# Substitutions in a minibinder for a PadR family regulator

The target is a PadR family transcriptional regulator from Hyphomicrobiales.

Target sequence: MEDRGFGRHGHRRHGPFSRERRGGRPFDYGELRLLALAMIAEQPRHGYELMKAIEERMGGSYSPSPGVIYPTLAWLEDMGYAAVETEDAGRKRYRITAEGEAFLTANRAAVDDLLSRLGQAENGRRDGIPAPVLRAMQNLKLALRLRLRRGALDKTSAEAIAAALDSAAQTVERS

Starting binder: SGGSPEDDKKIIILMIMLIIIDDIIEEIKAQPDDENKEERLIQLFDLFERPFSELRRLLRRAAQ

Structure prediction before any mutation:
């Protein structure tokens, strides 16, 4: 079981072109694959449309490059979860397959969590919390979860994170 | 496996081409919005997809 600490075993990231961002991704690669498939399930999409849909759901804070998008689509196609529906002048439109629907169903809790976070960000102020604040809280939660999968925080990192959170709390108190 | 010298040359060229297209897209994303920015991005996404599909095909053949 190395998905939490892999990369040290010689396993590849998700393709030779996954360099558009250095760390700080809002999702791990498994979550990105689920998100992409869920968006294709909403409607068939070209690669650019998938990038735009992800960007919009993240409020503009994350915009995957084609070096992220197309290897993700390739993985979904290789697994049989997505298939090319149409091809216009060399542009492929991807649709979900029955196998892809089964995969989303098997991962329903993760899919529901992702779509709820995205729906709240897209809709803005769902419970009186402005969309930017809600998105920032969700991003922080994801970042901490991903960091703690790599292991415990060392003292310096824990102190830096705590200071940032204390500063945020003071800002909230003064608002 | 299927690692012909001709296929190896095509693989390298396609990888360089895809890296260049991806870098150009990131540069354009960073520019201020203008009336043609989105169309240029759409066109570059399209230009990326076909050579990426060909690269996948060649890599699969080499792995047989």
């Amino acid at each position: 079981m190395e998905d939490r600490g892999f990369g040290r075993h010689g396993h590849r990231r998700h393709g030779p072109f996954s360099r558009e961002r250095r760390g700080g991704r809002p999702f791990d690669y498994g979550e990105l694959r689920l998100l992409a498939l869920a968006m294709i399930a909403e409607q068939p999409r070209h690669g650019y449309e998938l990038m735009k849909a992800i960007e919009e759901r993240m409020g503009g804070s994350y915009s995957p490059s084609p070096g992220v998008i197309y290897p993700t689509l390739a993985w979904l196609e290789d697994m049989g979860y997505a298939a090319v529906e149409t091809e216009d002048a060399g542009r492929k439109r991807y649709r979900i397959t029955a196998e892809g629907e089964a995969f989303l169903t098997a991962n329903r809790a993760a899919v529901d969590d992702l779509l709820s976070r995205l729906g709240q960000a897209e809709n803005g102020r769902r419970d009186g919390i402005p969309a930017p604040v809600l998105r920032a809280m969700q991003n922080l939660k994801l970042a901490l979860r991903l960091r703690l999968r790599r292991g415990a925080l060392d003292k310096t990192s824990a102190e830096a994170i705590a200071a940032a959170l204390d500063s945020a709390a003071q800002t909230v108190e003064r608002s | 496996s299927g690692g012909s010298p001709e296929d190896d040359k095509k693989i390298i060229i396609l990888m360089i081409m895809l890296i260049i297209i991806d870098d150009i897209i990131e540069e354009i994303k960073a520019q201020p919005d203008d009336e043609n920015k989105e169309e240029r991005l759409i066109q570059l996404f399209d230009l990326f997809e076909r050579p990426f599909s060909e690269l996948r095909r060649l890599l699969r053949r080499a792995a047989q």

Nothing here is measured: structures and outcomes alike are computed predictions.

## Phenylalanine 48 to isoleucine

How does this substitution in the binder's second helix affect binding?

Prediction: Unfavourably. Binding suffers relative to the starting design, which remains the incumbent, or best design so far.

Binder Phe48 rests against target Pro66, Gly67 and Tyr70. With isoleucine, the binder cannot be placed reliably, perhaps because a branched side chain cannot cover that surface as a flat ring does.

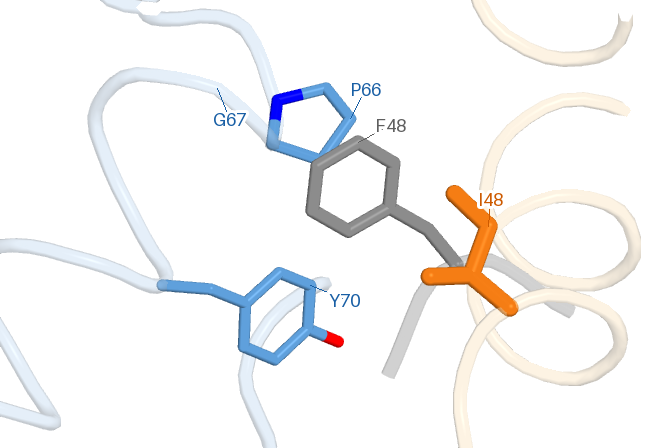
Phenylalanine 48 to isoleucine on the earlier pose, with the old side chain gray, the new orange, and target Pro66, Gly67 and Tyr70 blue. Each close-up shows one of several predicted models, with close polar atoms joined by dashes; a bond that most other predictions lack is treated as absent in the text.

## Phenylalanine 48 to leucine

True or false: would leucine here outperform the incumbent?

Prediction: False, it would underperform.

Leucine suits helices better than isoleucine, yet this mutant's placement is also uncertain. Hydrophobicity alone seems insufficient beside target Pro66 and Tyr70, both natural partners for an aromatic ring.

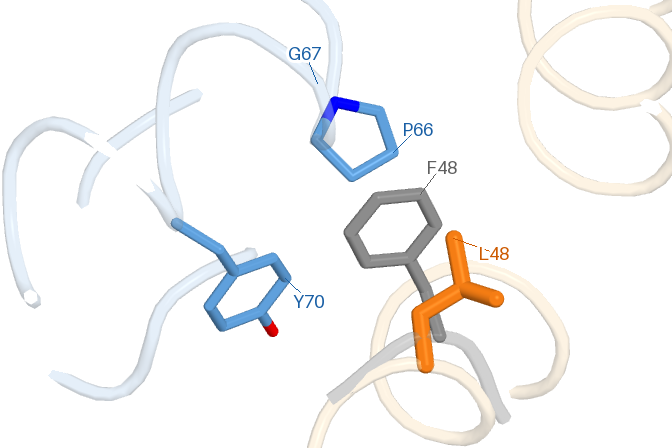
Phenylalanine 48 to leucine on the earlier pose, beside target Pro66, Gly67 and Tyr70.

## Phenylalanine 48 to lysine

Where does the lysine mutant stand against the incumbent?

Prediction: Behind it.

Again, no dependable complex emerges. Lysine would bring a charge to an uncharged patch, but the simplest inference from isoleucine, leucine and lysine together is that the ring matters.

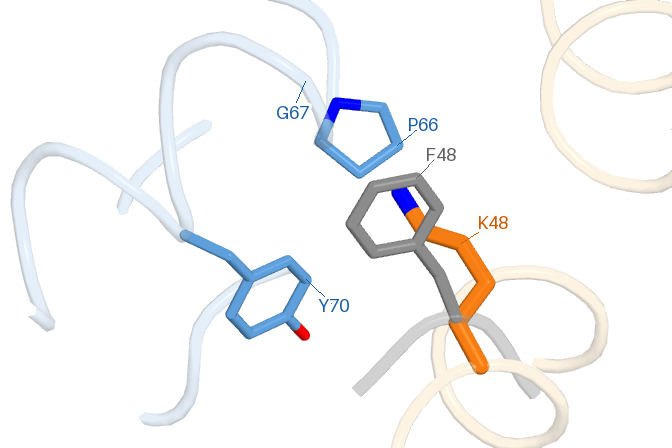
Phenylalanine 48 to lysine on the earlier pose, beside target Pro66, Gly67 and Tyr70.

## Aspartate 22 to glutamate, phenylalanine 45 to isoleucine

What binding outcome should we expect from this pair?

Prediction: Likely impaired relative to the incumbent.

In the binder's first helix, Asp22 hydrogen bonds to target Ser65 and the Gly67 backbone. In its second, Phe45 nestles among target Gly47, Tyr48, Met51, Pro66 and Tyr70. Glutamate may overreach and isoleucine may leave a gap, but the mutant's position is unresolved and neither substitution can be blamed alone.

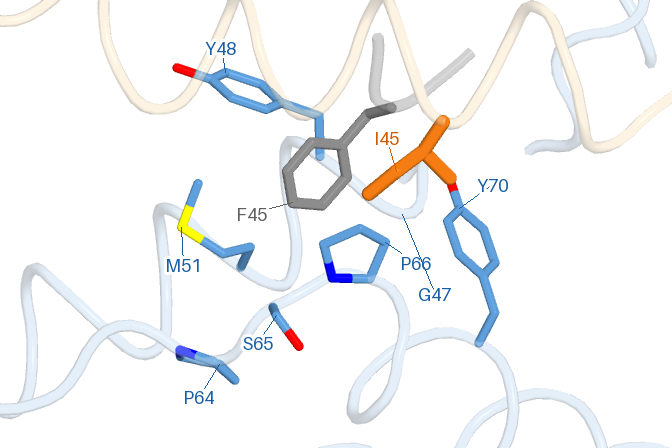
Phenylalanine 45 to isoleucine on the earlier pose, near target Tyr48, Met51, Pro66 and Tyr70.

## Glutamate 38 to aspartate, phenylalanine 45 to leucine

Would this mutant outcompete the incumbent for the target?

Prediction: No, plausibly it would lose.

Binder Glu38 and Phe45 both lean on target Tyr48, and shrinking them together leaves no convincing arrangement. Lost packing is a reasonable guess, though their contributions cannot be separated.

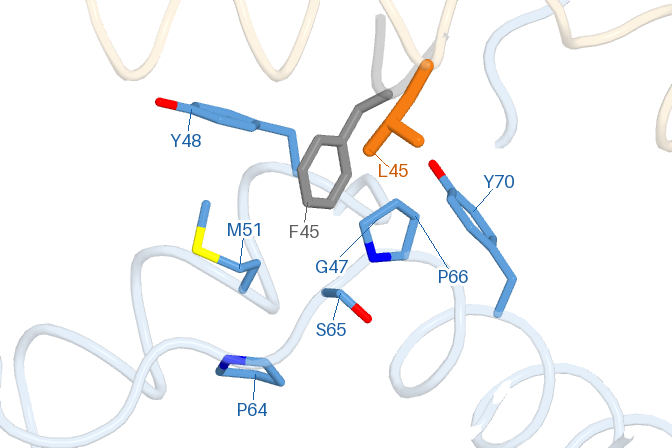
Phenylalanine 45 to leucine on the earlier pose, near target Tyr48, Met51, Pro66 and Tyr70.

## Phenylalanine 52 to tyrosine

What effect does this substitution have on binding?

Prediction: A favourable one. Binding improves, and the mutant becomes the incumbent.

This second-helix ring keeps target Tyr70 and Pro71 as neighbours while trading Ala74 for Phe17. Elsewhere, binder Asp23 gains a salt bridge to target Arg19, and binder Phe45 reaches target Ser65. The added hydroxyl shows no hydrogen bond to the target, so the benefit may come from adjusted packing.

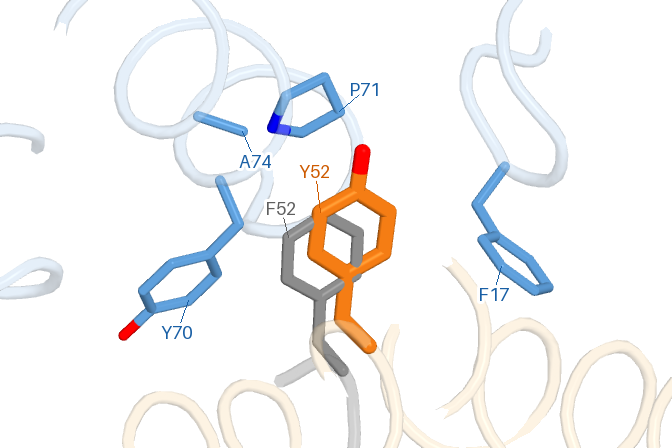
Phenylalanine 52 to tyrosine, with target Phe17, Tyr70, Pro71 and Ala74.

## Leucine 41 to phenylalanine, phenylalanine 48 to leucine

Is it true that this pair would outperform the incumbent?

Prediction: False, it would underperform badly.

Binder Leu41 lies against target Tyr48, while binder Phe48 now also meets target Phe17. The mutant has no trustworthy placement. Leucine at 48 is already unfavourable alone, and a ring at 41 evidently fails to compensate.

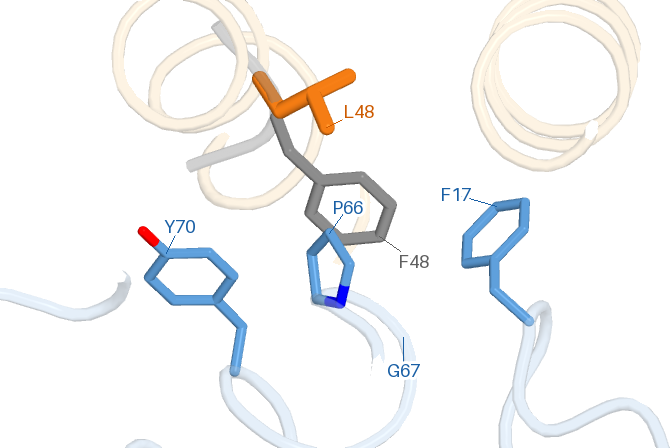
Phenylalanine 48 to leucine on the earlier pose, with target Phe17, Pro66, Gly67 and Tyr70.

## Methionine 15 to lysine

Where does this first-helix mutant stand relative to the incumbent?

Prediction: Ahead, so Lys15 is carried forward.

Binder Met15 sits against target Phe17, which lysine only grazes. No new contact explains the gain, although a charged side chain may suit a partly exposed position better.

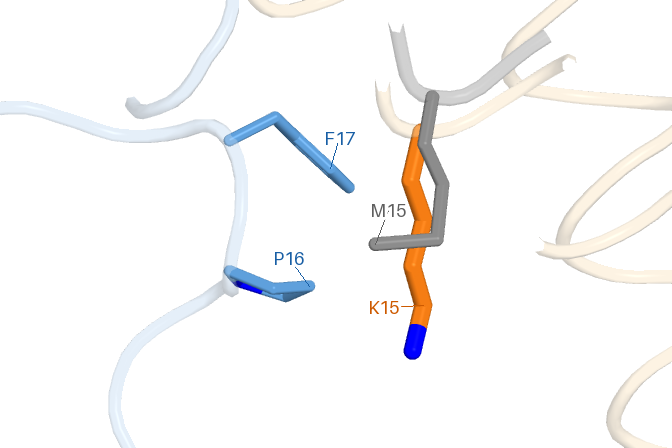
Methionine 15 to lysine, with target Pro16 and Phe17.

## Isoleucine 25 to valine, glutamate 26 to aspartate

What is the expected result of shortening these first-helix neighbours?

Prediction: Likely improved binding. Both substitutions join the incumbent.

Binder Val25 preserves the contact with target Pro66. Position 26 gives up a salt bridge to target Arg21 and merely brushes target Ser65. Meanwhile, binder Lys29 settles against target Ser63, and binder Phe45 against target Ile69. Shorter side chains may permit a closer fit, but neither earns the credit alone.

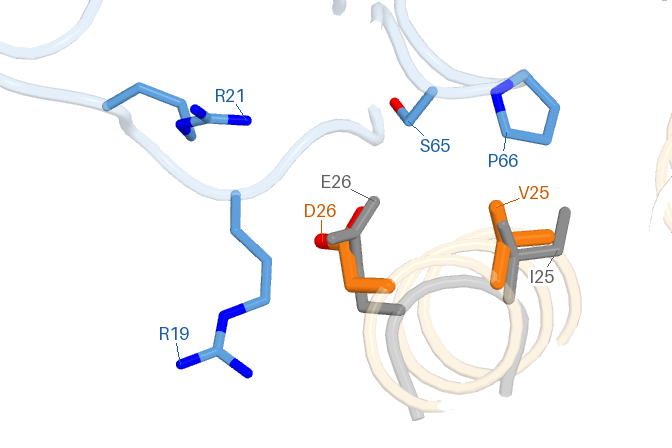
Isoleucine 25 to valine and glutamate 26 to aspartate, with target Arg19, Arg21, Ser65 and Pro66.

## Leucine 41 to lysine

Would this mutant beat the incumbent in competition for the target?

Prediction: No, plausibly it would lose by a wide margin.

Unlike leucine, binder Lys41 hardly engages target Tyr48. Binder Lys29 also loses hydrogen bonds to target Ser63 and the Pro64 backbone. New salt bridges, from binder Asp26 and Glu38 to target Arg22 and Lys52 respectively, apparently cannot repay those losses.

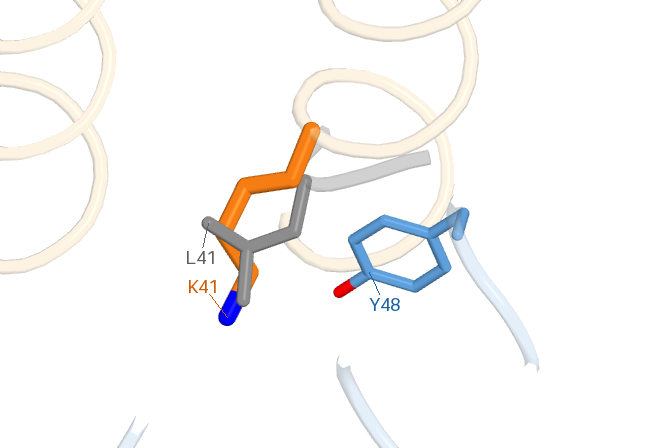
Leucine 41 to lysine, with target Tyr48.

## Serine 53 to aspartate

How does binding respond to this second-helix substitution?

Prediction: Favourably. Binding improves, and Asp53 is kept.

Binder Ser53 makes only glancing contact with target Lys92, whereas aspartate forms a salt bridge with it. The gain probably comes from placing a negative charge within reach of that positive side chain.

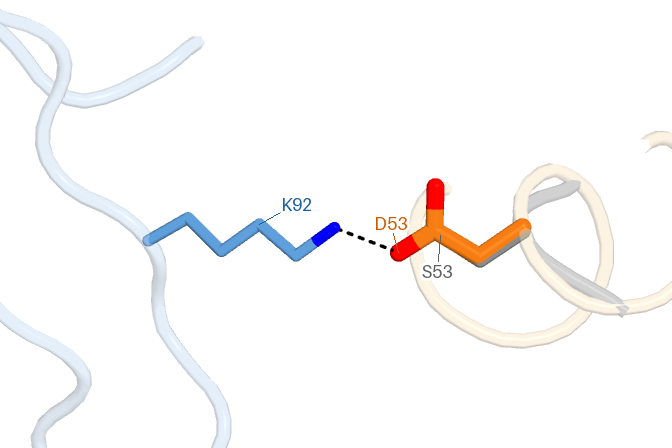
Serine 53 to aspartate beside target Lys92, with the old binder overlaid on the new pose.

## Glutamate 6 to alanine, methionine 17 to leucine

True or false: would this mutant outdo the incumbent?

Prediction: False, the two would roughly tie.

Neither position in the binder's first helix has a lasting contact with the target, before or after, which fits the neutral result. The incumbent stays.

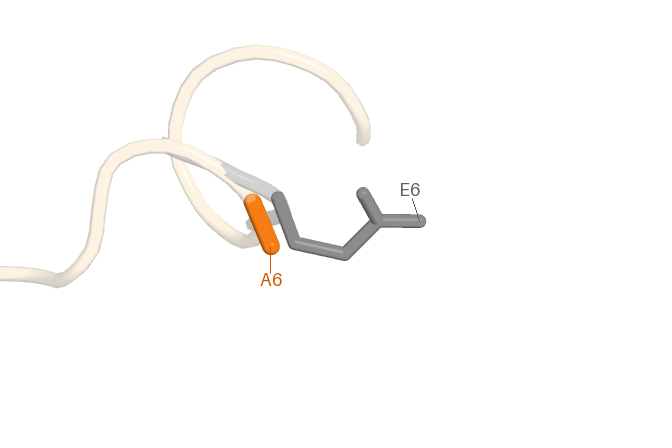
Glutamate 6 to alanine, with no target residue close enough to draw.

## Alanine 30 to arginine

Where does this mutant place against the incumbent?

Prediction: About level, so it is not adopted.

Binder Ala30, in the first helix, has no regular target partner. Arginine comes near the like charge of target Arg19 at little apparent cost, perhaps because both side chains are flexible.

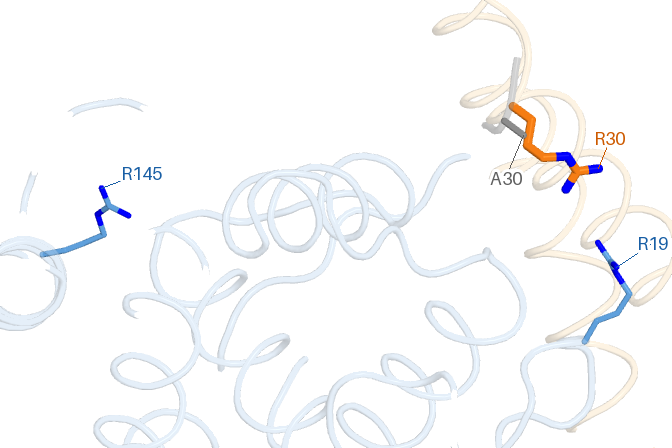
Alanine 30 to arginine, with target Arg19 and Arg145.

## Arginine 40 to glutamate

What should we expect from this charge reversal in the second helix?

Prediction: Binding is likely to be severely impaired.

Binder residue 40 makes no persistent target contact in either form, yet the binder shifts on the target. Direct contacts do not explain the loss.

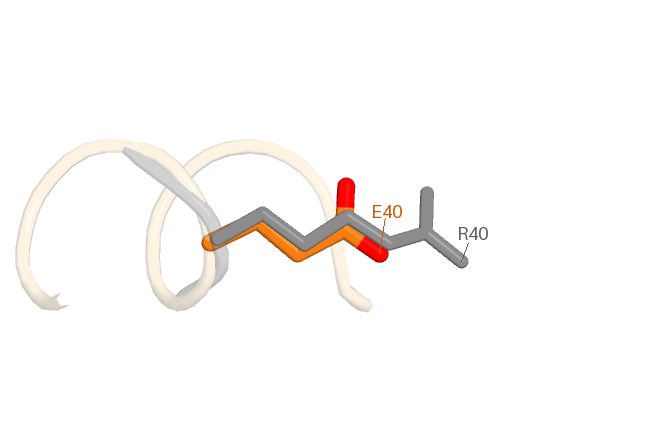
Arginine 40 to glutamate, with the old binder overlaid on the new pose and no target residue nearby.

## Alanine 30 to valine

Would valine here outcompete the incumbent?

Prediction: No, plausibly it would lose heavily.

Binder Ala30 has no steady contact to lose, yet the mutant cannot be positioned with confidence. Since arginine is tolerated, size alone is an unlikely cause. Valine's branching close to the backbone may unsettle the helix.

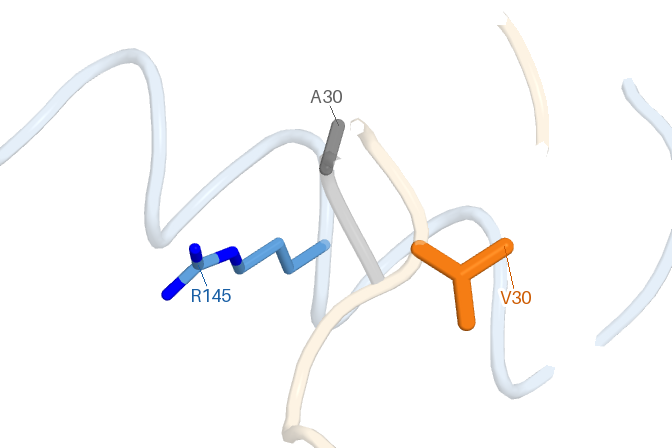
Alanine 30 to valine on the earlier pose, with target Arg145.

## Aspartate 22 to leucine

How would you characterise this substitution's effect on binding?

Prediction: Strongly unfavourable.

Leucine touches target Phe17 and Pro66 but cannot reproduce aspartate's hydrogen bonds to target Ser65 and the Gly67 backbone. Binder Lys29 and Phe45 lose packing against target Ser63 and Gly47 respectively, and binder Arg56 loses its salt bridge to target Glu77. Those hydrogen bonds may help align the whole interface.

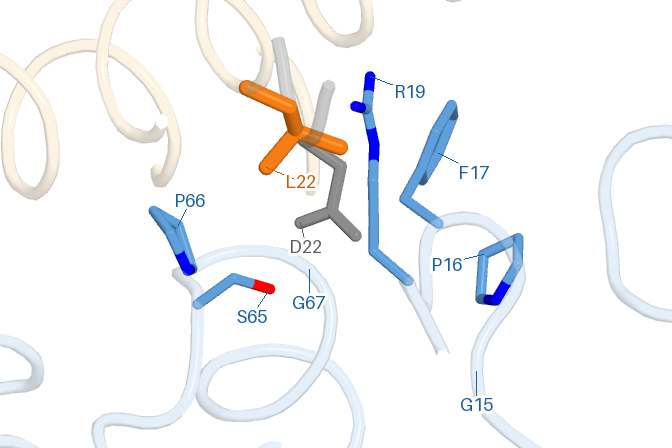
Aspartate 22 to leucine, with target Phe17, Ser65, Pro66 and Gly67.

## Lysine 9 to arginine

Is it true that this mutant would surpass the incumbent?

Prediction: False, they would be about even.

This first-helix substitution preserves the charge, and neither side chain engages the target consistently. Binder Lys9 stays.

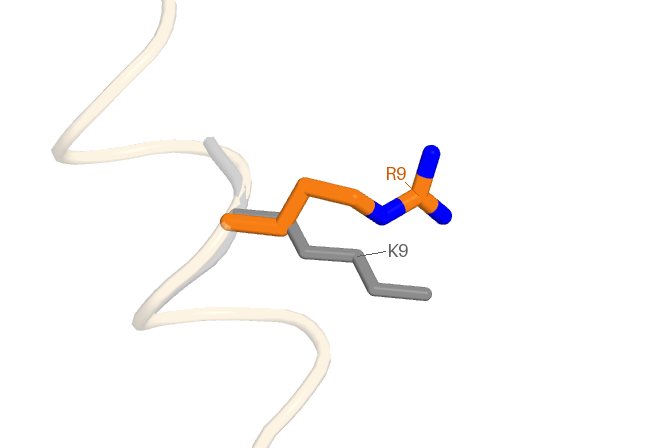
Lysine 9 to arginine, with the old binder overlaid on the new pose and no target residue nearby.

## Glutamate 49 to aspartate, tyrosine 52 to arginine

Where does this second-helix pair stand relative to the incumbent?

Prediction: Far behind.

The binder adopts a different pose, and its Arg52 loses tyrosine's contacts with target Phe17, Tyr70 and Pro71. Binder residue 49 trades a hydrogen bond to target Tyr94 for others, including one to target Tyr70, and a salt bridge to target Arg91. These polar contacts seem a poor replacement for the original fit, though either substitution could be responsible.

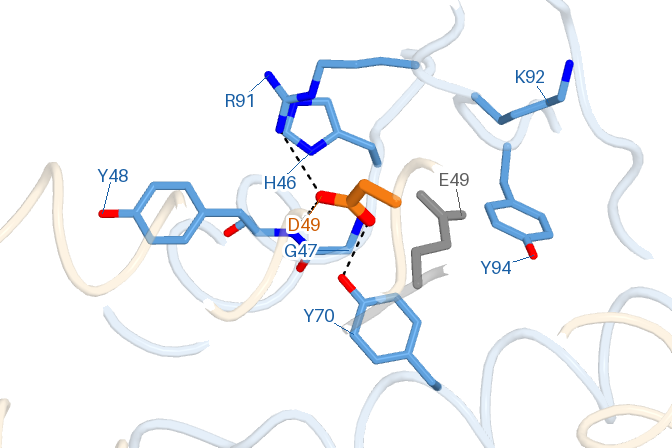
Glutamate 49 to aspartate, with target Gly47, Tyr70, Arg91, Lys92 and Tyr94.

## The resulting design

The best design overall: SGGSPEDDKKIIILKIMLIIIDDIVDEIKAQPDDENKEERLIQLFDLFERPYDELRRLLRRAAQ

It carries methionine 15 to lysine, isoleucine 25 to valine, glutamate 26 to aspartate, phenylalanine 52 to tyrosine and serine 53 to aspartate. Its predicted binding is far better than the starting design's, and its interface is modelled with confidence.

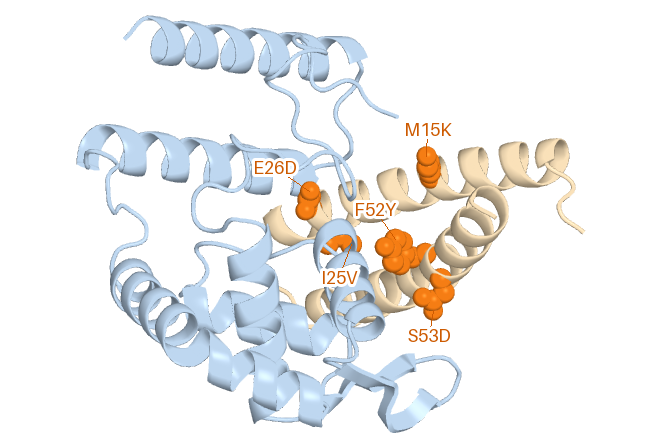
The final complex, with the target pale blue, the binder pale orange and substituted side chains as orange spheres.

## What this target wants

The predictions favour an aromatic stripe along the binder's second helix: Phe45, Phe48 and Tyr52, gathered around target Tyr70. Beside it, they favour hydrophobic Leu41 against target Tyr48.

Polar contacts frame this core. Binder Asp22 accepts hydrogen bonds from target Ser65 and Gly67, while binder Lys29 donates them to target Ser63 and Pro64. Binder Asp46 and Asp53 pair with target Arg91 and Lys92, and binder Arg56 with target Glu77 and Asp78, though among these salt bridges only Asp53 is tested directly. The predictions also prefer lysine at binder position 15 and the shorter pair at 25 and 26.

On the binder, they argue against removing the ring at 48, lysine at 41, leucine at 22, and the paired substitutions that remove the ring at 45 or 52. They also disfavour valine at 30 and glutamate at 40, so a position without target contacts is not necessarily free to change.